# Side-chain changes in a minibinder against dynein light chain roadblock

The starting design was a 65-residue minibinder that lay against its target, dynein light chain roadblock from diatoms (Bacillariophyta), through a strand and two helices.

Target sequence: MSTSISANNASSGGNNESTVSSEVEETMSRIRSHKGVEGVIIMNKEGSTIQSTLSEEQTLIHSALLSQLATKASSLVETIDMNDELTFLRIRSRNREIMIAPDKEFLLVVIQNPNATE

Starting design: MTIEELFDLLAELPAGQETLEVSVITKKGRVLRAYAPGFNPENYPPKDKGLQEDGKDFARKVLGQ

Folding the sequences together gives this model.
């Protein structure tokens, strides 16, 4: 039975409802410690955001575009070899890189300015 | 579609017009790349390779790869 009001998953500042391990947290910390990392988004393959460090507006813009790009890149890989699968997609601009690591049901997106010196 | 077609699609979008390189890496180790006309990655400053490896390591640890 449901117990009391203390059940909250999103509002209490924790995203602990998932069963993410401490190894994942260590890796997330290392990603965010790189200079110039401007954002990290975890979303499902449909484009629904699970977790994001960006504003809501930026998250929606990025998730919609990047989920579609990941789908197209996965189709490209399947065309080349139906037994292969996409593991990493990188989009490089002059001052920005967007890296997408898809797996099963999730996409990890990292946005970084690789030219940040400080 | 091909990697060049994926690049062309990105380059036609307003947000993607500044794209210089698109890279795809696969589970079997294939690496596919496409570049903007005239872009030569050897003429640009070295990139931070550690972040790319940390992203791959994250996918392996979180997602069971």
């Amino acid at each position: 039975m449901s117990t009391s009001i203390s059940a909250n998953n999103a509002s209490s500042g924790g995203n602990n409802e998932s069963t993410v391990s401490s190894e994942v947290e260590e890796t997330m910390s290392r990603i965010r410690s790189h200079k110039g990392v401007e954002g990290v988004i975890i979303m499902n393959k449909e484009g629904s955001t699970i977790q994001s460090t960006l504003s809501e507006e930026q998250t929606l813009i990025h998730s919609a575009l990047l989920s579609q790009l990941a789908t197209k890149a996965s189709s490209l890989v399947e065309t080349i070899d139906m037994n292969d699968e996409l593991t990493f997609l990188r989009i490089r601009s002059r001052n920005r890189e967007i890296m997408i690591a898809p797996d099963k049901e999730f996409l990890l997106v990292v946005i970084q300015n690789p030219n940040a010196t400080e | 579609m091909t990697i060049e077609e994926l690049f062309d699609l990105l380059a036609e979008l307003p947000a993607g017009q500044e794209t210089l390189e698109v890279s795809v890496i696969t589970k079997k180790g294939r690496v596919l790349r496409a570049y903007a006309p005239g872009f030569n990655p050897e003429n640009y400053p070295p990139k931070d390779k550690g972040l790319q490896e940390d992203g791959k390591d994250f996918a392996r640890k979180v997602l069971g790869q």

The binder's first strand paired with the target's backbone at Thr87, Phe88, Arg90 and Arg92. Its first helix rested on target Leu69, Lys72, Ala73 and Leu76, while its second covered a largely nonpolar surface including target Ile31, Met99, Leu108 and Val110. All structures and binding effects described here came from computation, not measurement. Each mutant was built from and compared with the best design so far, called the reference.

## Asparagine in place of Lys28, methionine in place of Phe58

Neither this double mutant nor the reference was predicted to be the better binder. Asparagine kept the loop's backbone hydrogen bond to target Asp84 but lost the salt bridge to Asp81. In the second helix, methionine retained only target Thr27 and Ile31 from the ring's broader contacts. The losses had no evident net cost, and the reference stood.

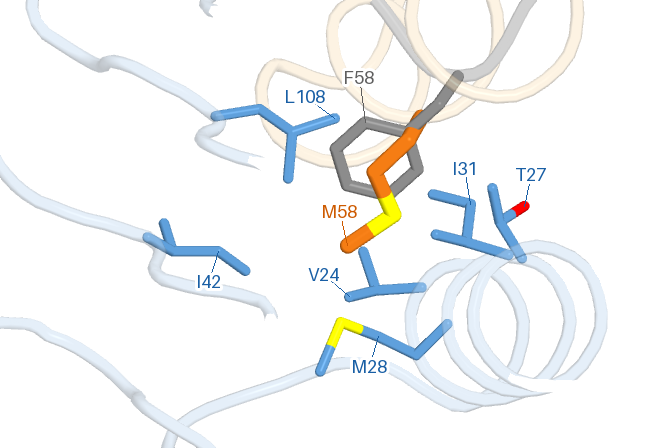
Methionine (new, orange) in place of Phe58 (old, gray), with target residues in blue, including Thr27, Ile31 and Leu108. In every panel, a dashed line is a polar contact in that particular model; the text goes by what most predictions agree on, which may be fewer bonds.

## Isoleucine in place of Leu9, methionine in place of Gly55

Predicted affinity went up with this pair. Position 9, in the first helix, touched target Lys72 either way. Gly55, in the second helix, had hardly reached the target, whereas methionine packed against its Phe88, Met99, Ile100, Ala101, Leu108 and Val110. Filling that nonpolar space was a plausible explanation, although neither change was tested alone. Both were carried forward.

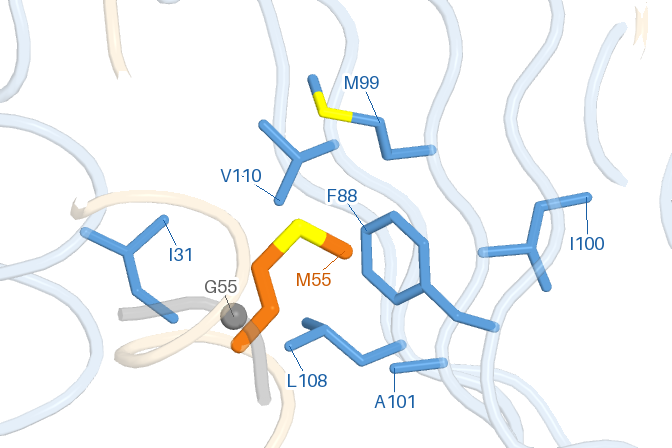
Methionine in place of Gly55, with target Phe88, Met99, Leu108 and Val110.

## Glutamate in place of Ser23

The computed verdict on glutamate was improved binding. Like serine, it formed a backbone hydrogen bond from the first strand to target Arg90, but its longer, negative side chain also lay against that arginine and made a salt bridge. Charge pairing probably reinforced the strand pairing, and this mutant became the reference.

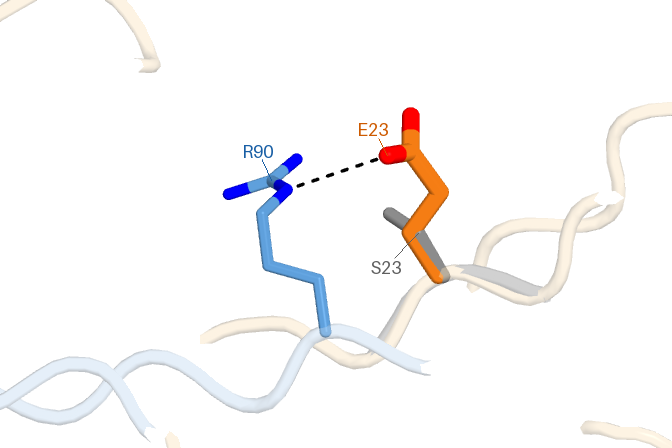
Glutamate in place of Ser23, with target Arg90.

## Lysine in place of Glu23

The lysine mutant was expected to bind more weakly than the reference. The backbone bond to target Arg90 survived, but the salt bridge gave way to neighboring positive charges, which presumably repelled each other. Glutamate was retained.

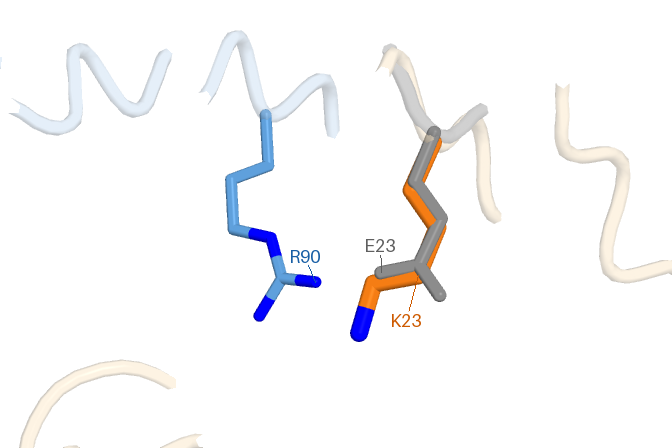
Lysine in place of Glu23, with target Arg90.

## Methionine in place of Phe58

With methionine as its only change, this mutant was predicted to bind as well as the reference. The side chain kept contact with target Thr27, Ile31 and Leu108 and exchanged Ile42 for Met28. A flexible nonpolar group apparently served as well as a ring, and phenylalanine stayed.

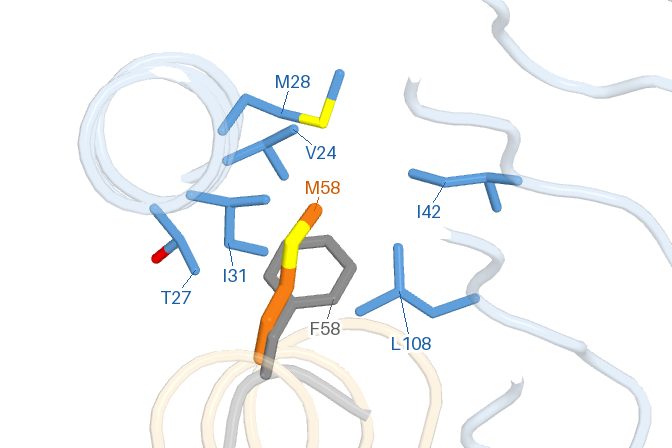
Methionine in place of Phe58, with target Thr27, Met28, Ile31, Ile42 and Leu108.

## Glutamate in place of Thr19

Against the reference, this mutant ranked lower for predicted binding. Both loop residues only grazed the target near Arg92. Nearby, however, binder Leu20 lost its backbone bond to target Arg92, and binder Glu21 its salt bridge to target Arg90. The change may have unsettled the start of the strand, and it was dropped.

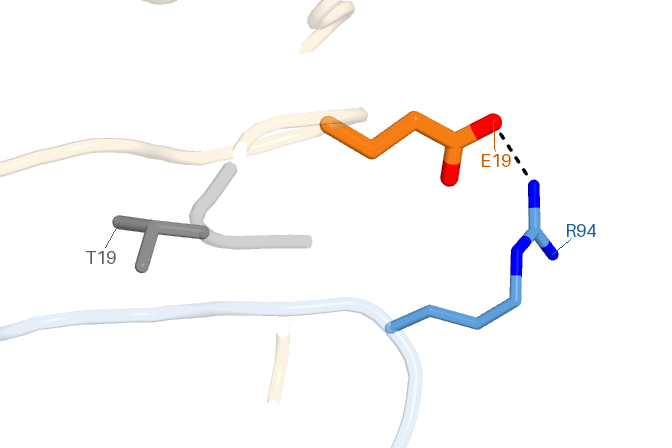
Glutamate in place of Thr19, with target Arg94 and the old binder superimposed on the new pose.

## Tryptophan in place of Leu6

Between the reference and the tryptophan mutant, the better predicted binder was the reference. From the first helix, leucine touched target Ala73, while tryptophan also reached Leu69, Leu76 and Leu89. The added contacts did not explain the decline, though the ring may have been too bulky to fit comfortably.

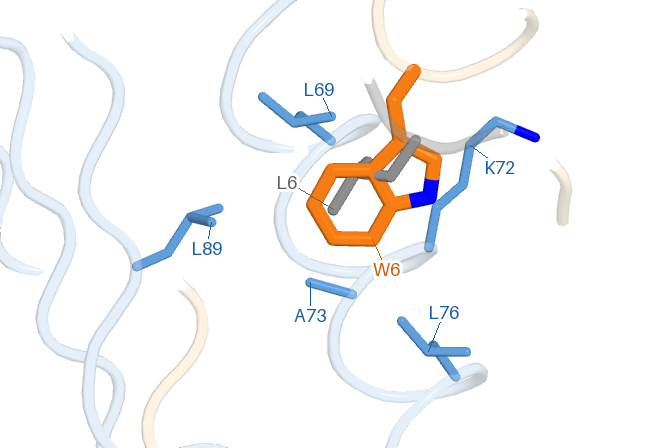
Tryptophan in place of Leu6, with target Leu69, Ala73, Leu76 and Leu89.

## Tyrosine in place of Val24

Predicted affinity fell with tyrosine. Valine, on the first strand, had made only glancing contact, whereas the ring pressed against target Ala73, Leu76, Leu86 and Leu89. Meanwhile binder Leu6, Leu10 and Leu32 lost contacts with the target's helix, suggesting that the ring crowded out existing packing. Valine stayed.

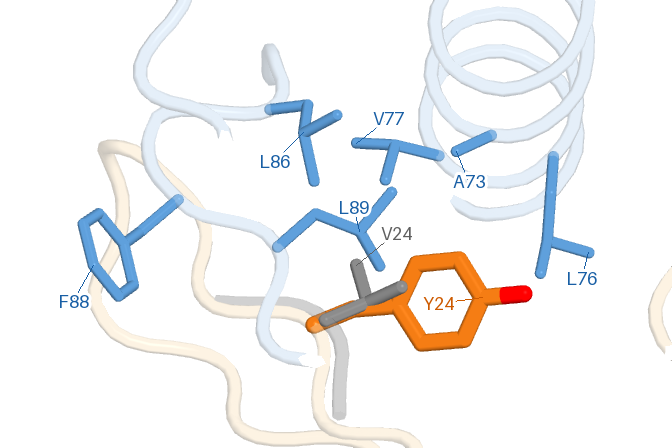
Tyrosine in place of Val24, with target Ala73, Leu76, Leu86 and Leu89.

## Alanine in place of Glu23

For alanine, the modelled result was poorer binding. The backbone bond to target Arg90 remained, but the packing and salt bridge disappeared. Since serine, lysine and alanine all trailed glutamate while sharing that backbone bond, the advantage probably lay in the acidic side chain, which was kept.

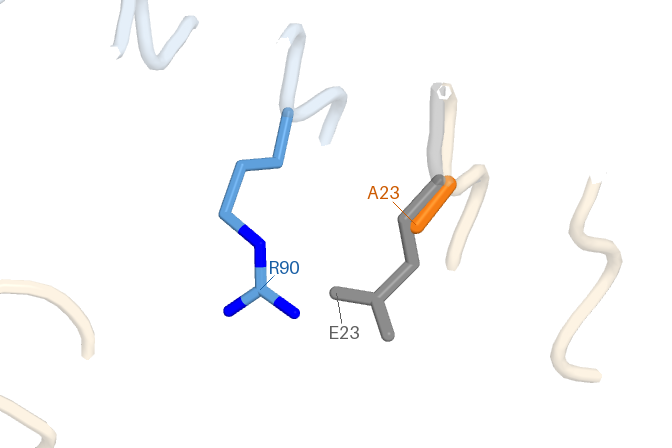
Alanine in place of Glu23, with target Arg90.

## Leucine in place of Arg60

The leucine mutant was expected to bind just as tightly as the reference. Arginine, in the second helix, had only brushed target Asp103, and leucine made no lasting contact. The position seemed to contribute little, and the change was not adopted.

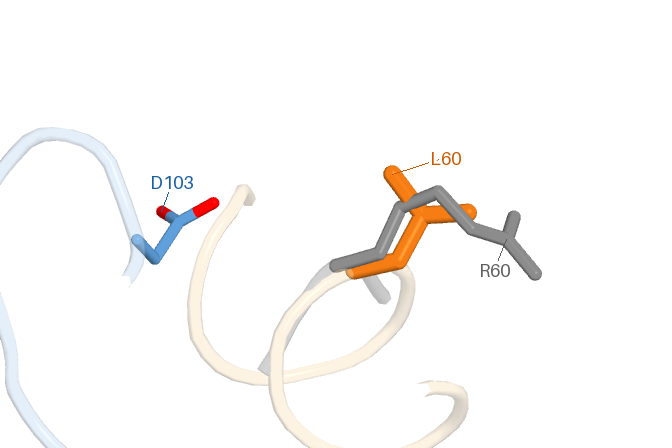
Leucine in place of Arg60, with target Asp103.

## Tryptophan in place of Val24

This mutant was predicted to bind less tightly than the reference and was set aside. Like tyrosine, tryptophan turned valine's light touch into packing against target Ala73, Leu76, Leu86 and Leu89, while binder Leu6 and Leu32 again lost contacts. Both results pointed to a space too small for an aromatic ring.

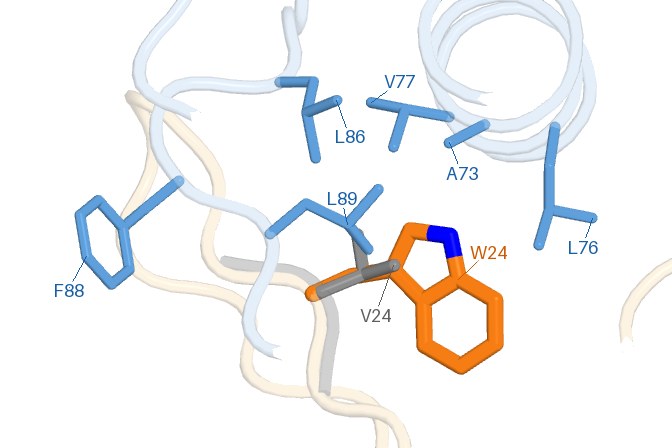
Tryptophan in place of Val24, with target Ala73, Leu76, Leu86 and Leu89.

## Arginine in place of Glu18, phenylalanine in place of Leu51

This pair ranked below the reference in computed binding. Loop position 18 stayed at the fringe, though its charge was now positive near target Arg92 and Arg94. In the second helix, phenylalanine kept leucine's contacts with target His34, Met99, Val110 and Gln112 and added Ile31 and Val37. Repulsion or crowding could have been responsible, but the changes were not separated. Neither was kept.

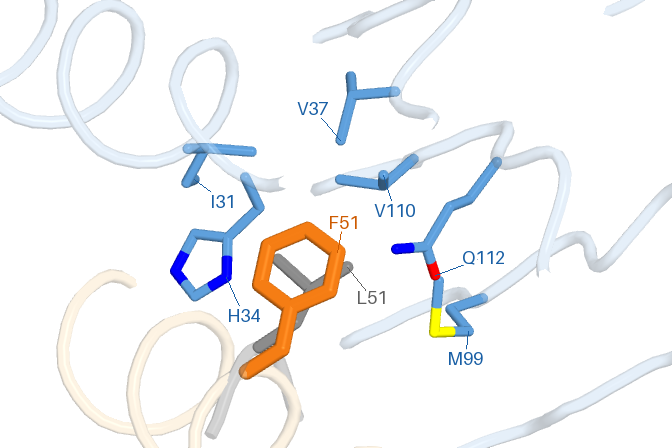
Phenylalanine in place of Leu51, with target Ile31, His34, Val37, Met99 and Val110.

## Lysine in place of Thr26

Between the lysine mutant and the reference, the prediction favored neither. At the end of the first strand, lysine preserved threonine's packing against target Val77 and Asp84 but lost the hydrogen bond to Asp84. That bond appeared dispensable, though threonine remained in the reference.

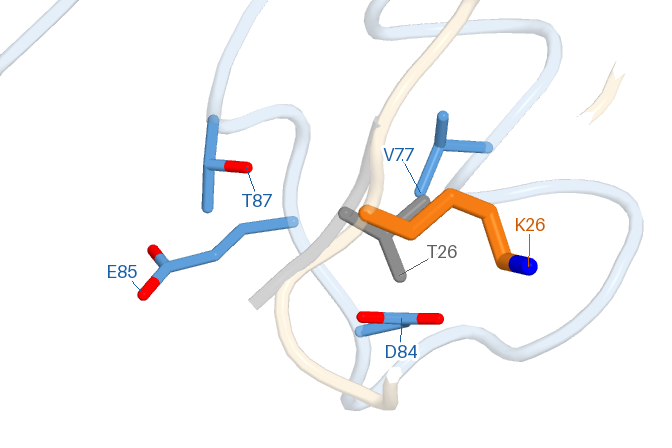
Lysine in place of Thr26, with target Val77 and Asp84.

## Tryptophan in place of Pro14, leucine in place of Thr26

Predicted affinity stayed about the same with these changes. Proline had scarcely met the target, whereas tryptophan reached from the loop to its His62, Leu65, Leu66 and Ile98. Leucine packed against target Val77 and Asp84 without threonine's hydrogen bond. The wider contact brought no net benefit, and neither change was retained.

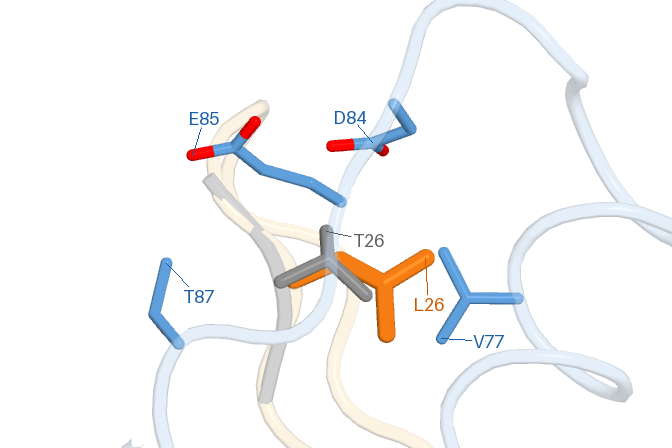
Leucine in place of Thr26, with target Val77 and Asp84.

## Isoleucine in place of Lys56

The computed outcome for isoleucine was improved binding. From the second helix, lysine had rested on target Phe88; isoleucine touched both Phe88 and Thr87. A branched nonpolar side chain probably suited the aromatic surface better than a charged one. Among other shifts, binder Glu21 moved its salt bridge from target Arg90 to Arg92. This mutant became the reference.

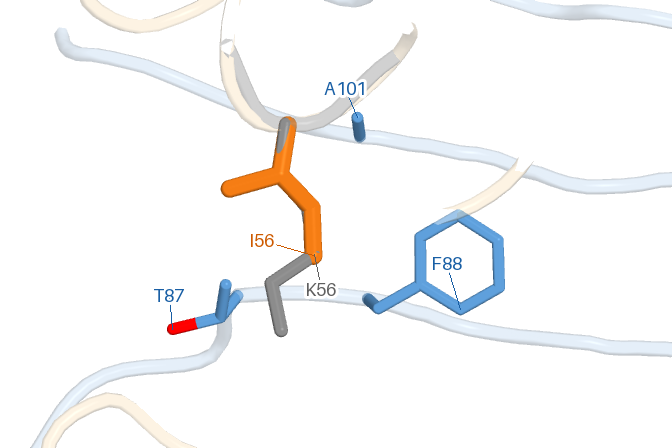
Isoleucine in place of Lys56, with target Thr87, Phe88 and Ala101.

## Arginine in place of Lys27

The arginine mutant was expected to hold the target about as tightly as the reference did. This loop residue kept its backbone bonds to target Asp84 and Glu85, lost the one to Thr87 and gained a salt bridge to Glu85. The exchange may have balanced out, and lysine stayed.

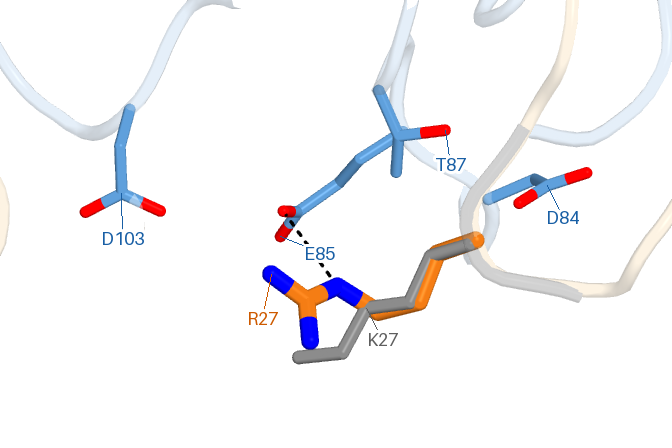
Arginine in place of Lys27, with target Asp84, Glu85 and Thr87.

## Glutamine in place of Val22

The glutamine mutant was predicted to bind far less tightly than the reference and was discarded. Valine, within the first strand, had lightly touched target Leu89, Arg90 and Ile91; glutamine skimmed only Arg90. Binder Glu21 lost its salt bridge to target Arg92, and binder Val24 its contact with target Leu86. These modest losses did not fully explain so large a drop. Possibly the polar amide lacked hydrogen-bond partners in nonpolar surroundings.

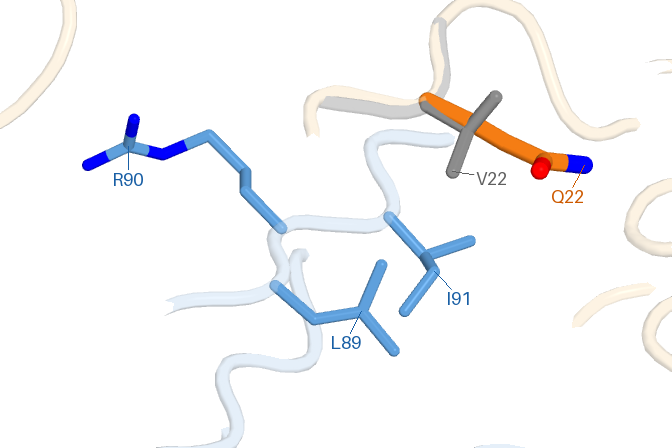
Glutamine in place of Val22, with target Leu89, Arg90 and Ile91.

## The final design and what the target wants

The best design carried isoleucine in place of Leu9, glutamate in place of Ser23, methionine in place of Gly55 and isoleucine in place of Lys56. Its predicted binding was far better than that of the start, and its interface was modelled with confidence.

Final design: MTIEELFDILAELPAGQETLEVEVITKKGRVLRAYAPGFNPENYPPKDKGLQEDMIDFARKVLGQ

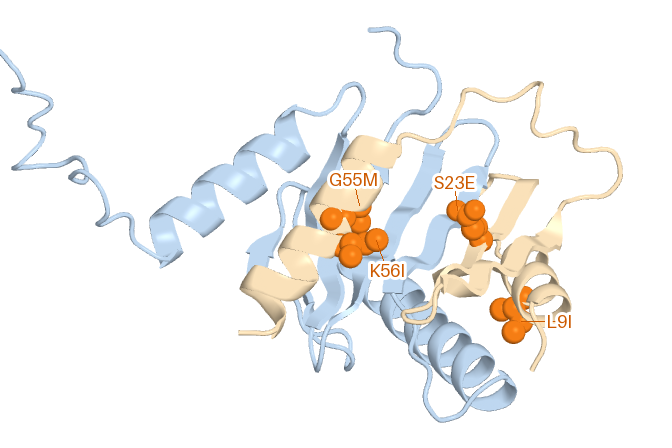
The final complex, with the target pale blue, the binder pale orange and the side chains that differ from the start as orange spheres.

The predictions favored a binder whose positions 20 to 25 paired with the target's strand from Thr87 to Arg92, with glutamate at 23 facing target Arg90 and compact nonpolar valines at 22 and 24. In the binder's second helix, they favored nonpolar side chains over target Ile31, Phe88, Met99 and Leu108: leucine at 51, methionine at 55 (introduced only together with isoleucine at 9), isoleucine at 56, and phenylalanine or methionine at 58. Binder Leu6 and Leu10 packed the first helix against the target, while positions 26, 27 and 60 tolerated the changes tried.

The predictions disfavored lysine or a short side chain at binder position 23, glutamate at 19, large rings at 6 or 24 and, most strongly, polar glutamine at 22. Added bulk appeared useful where it filled vacant nonpolar space, and costly where it displaced packing already in place.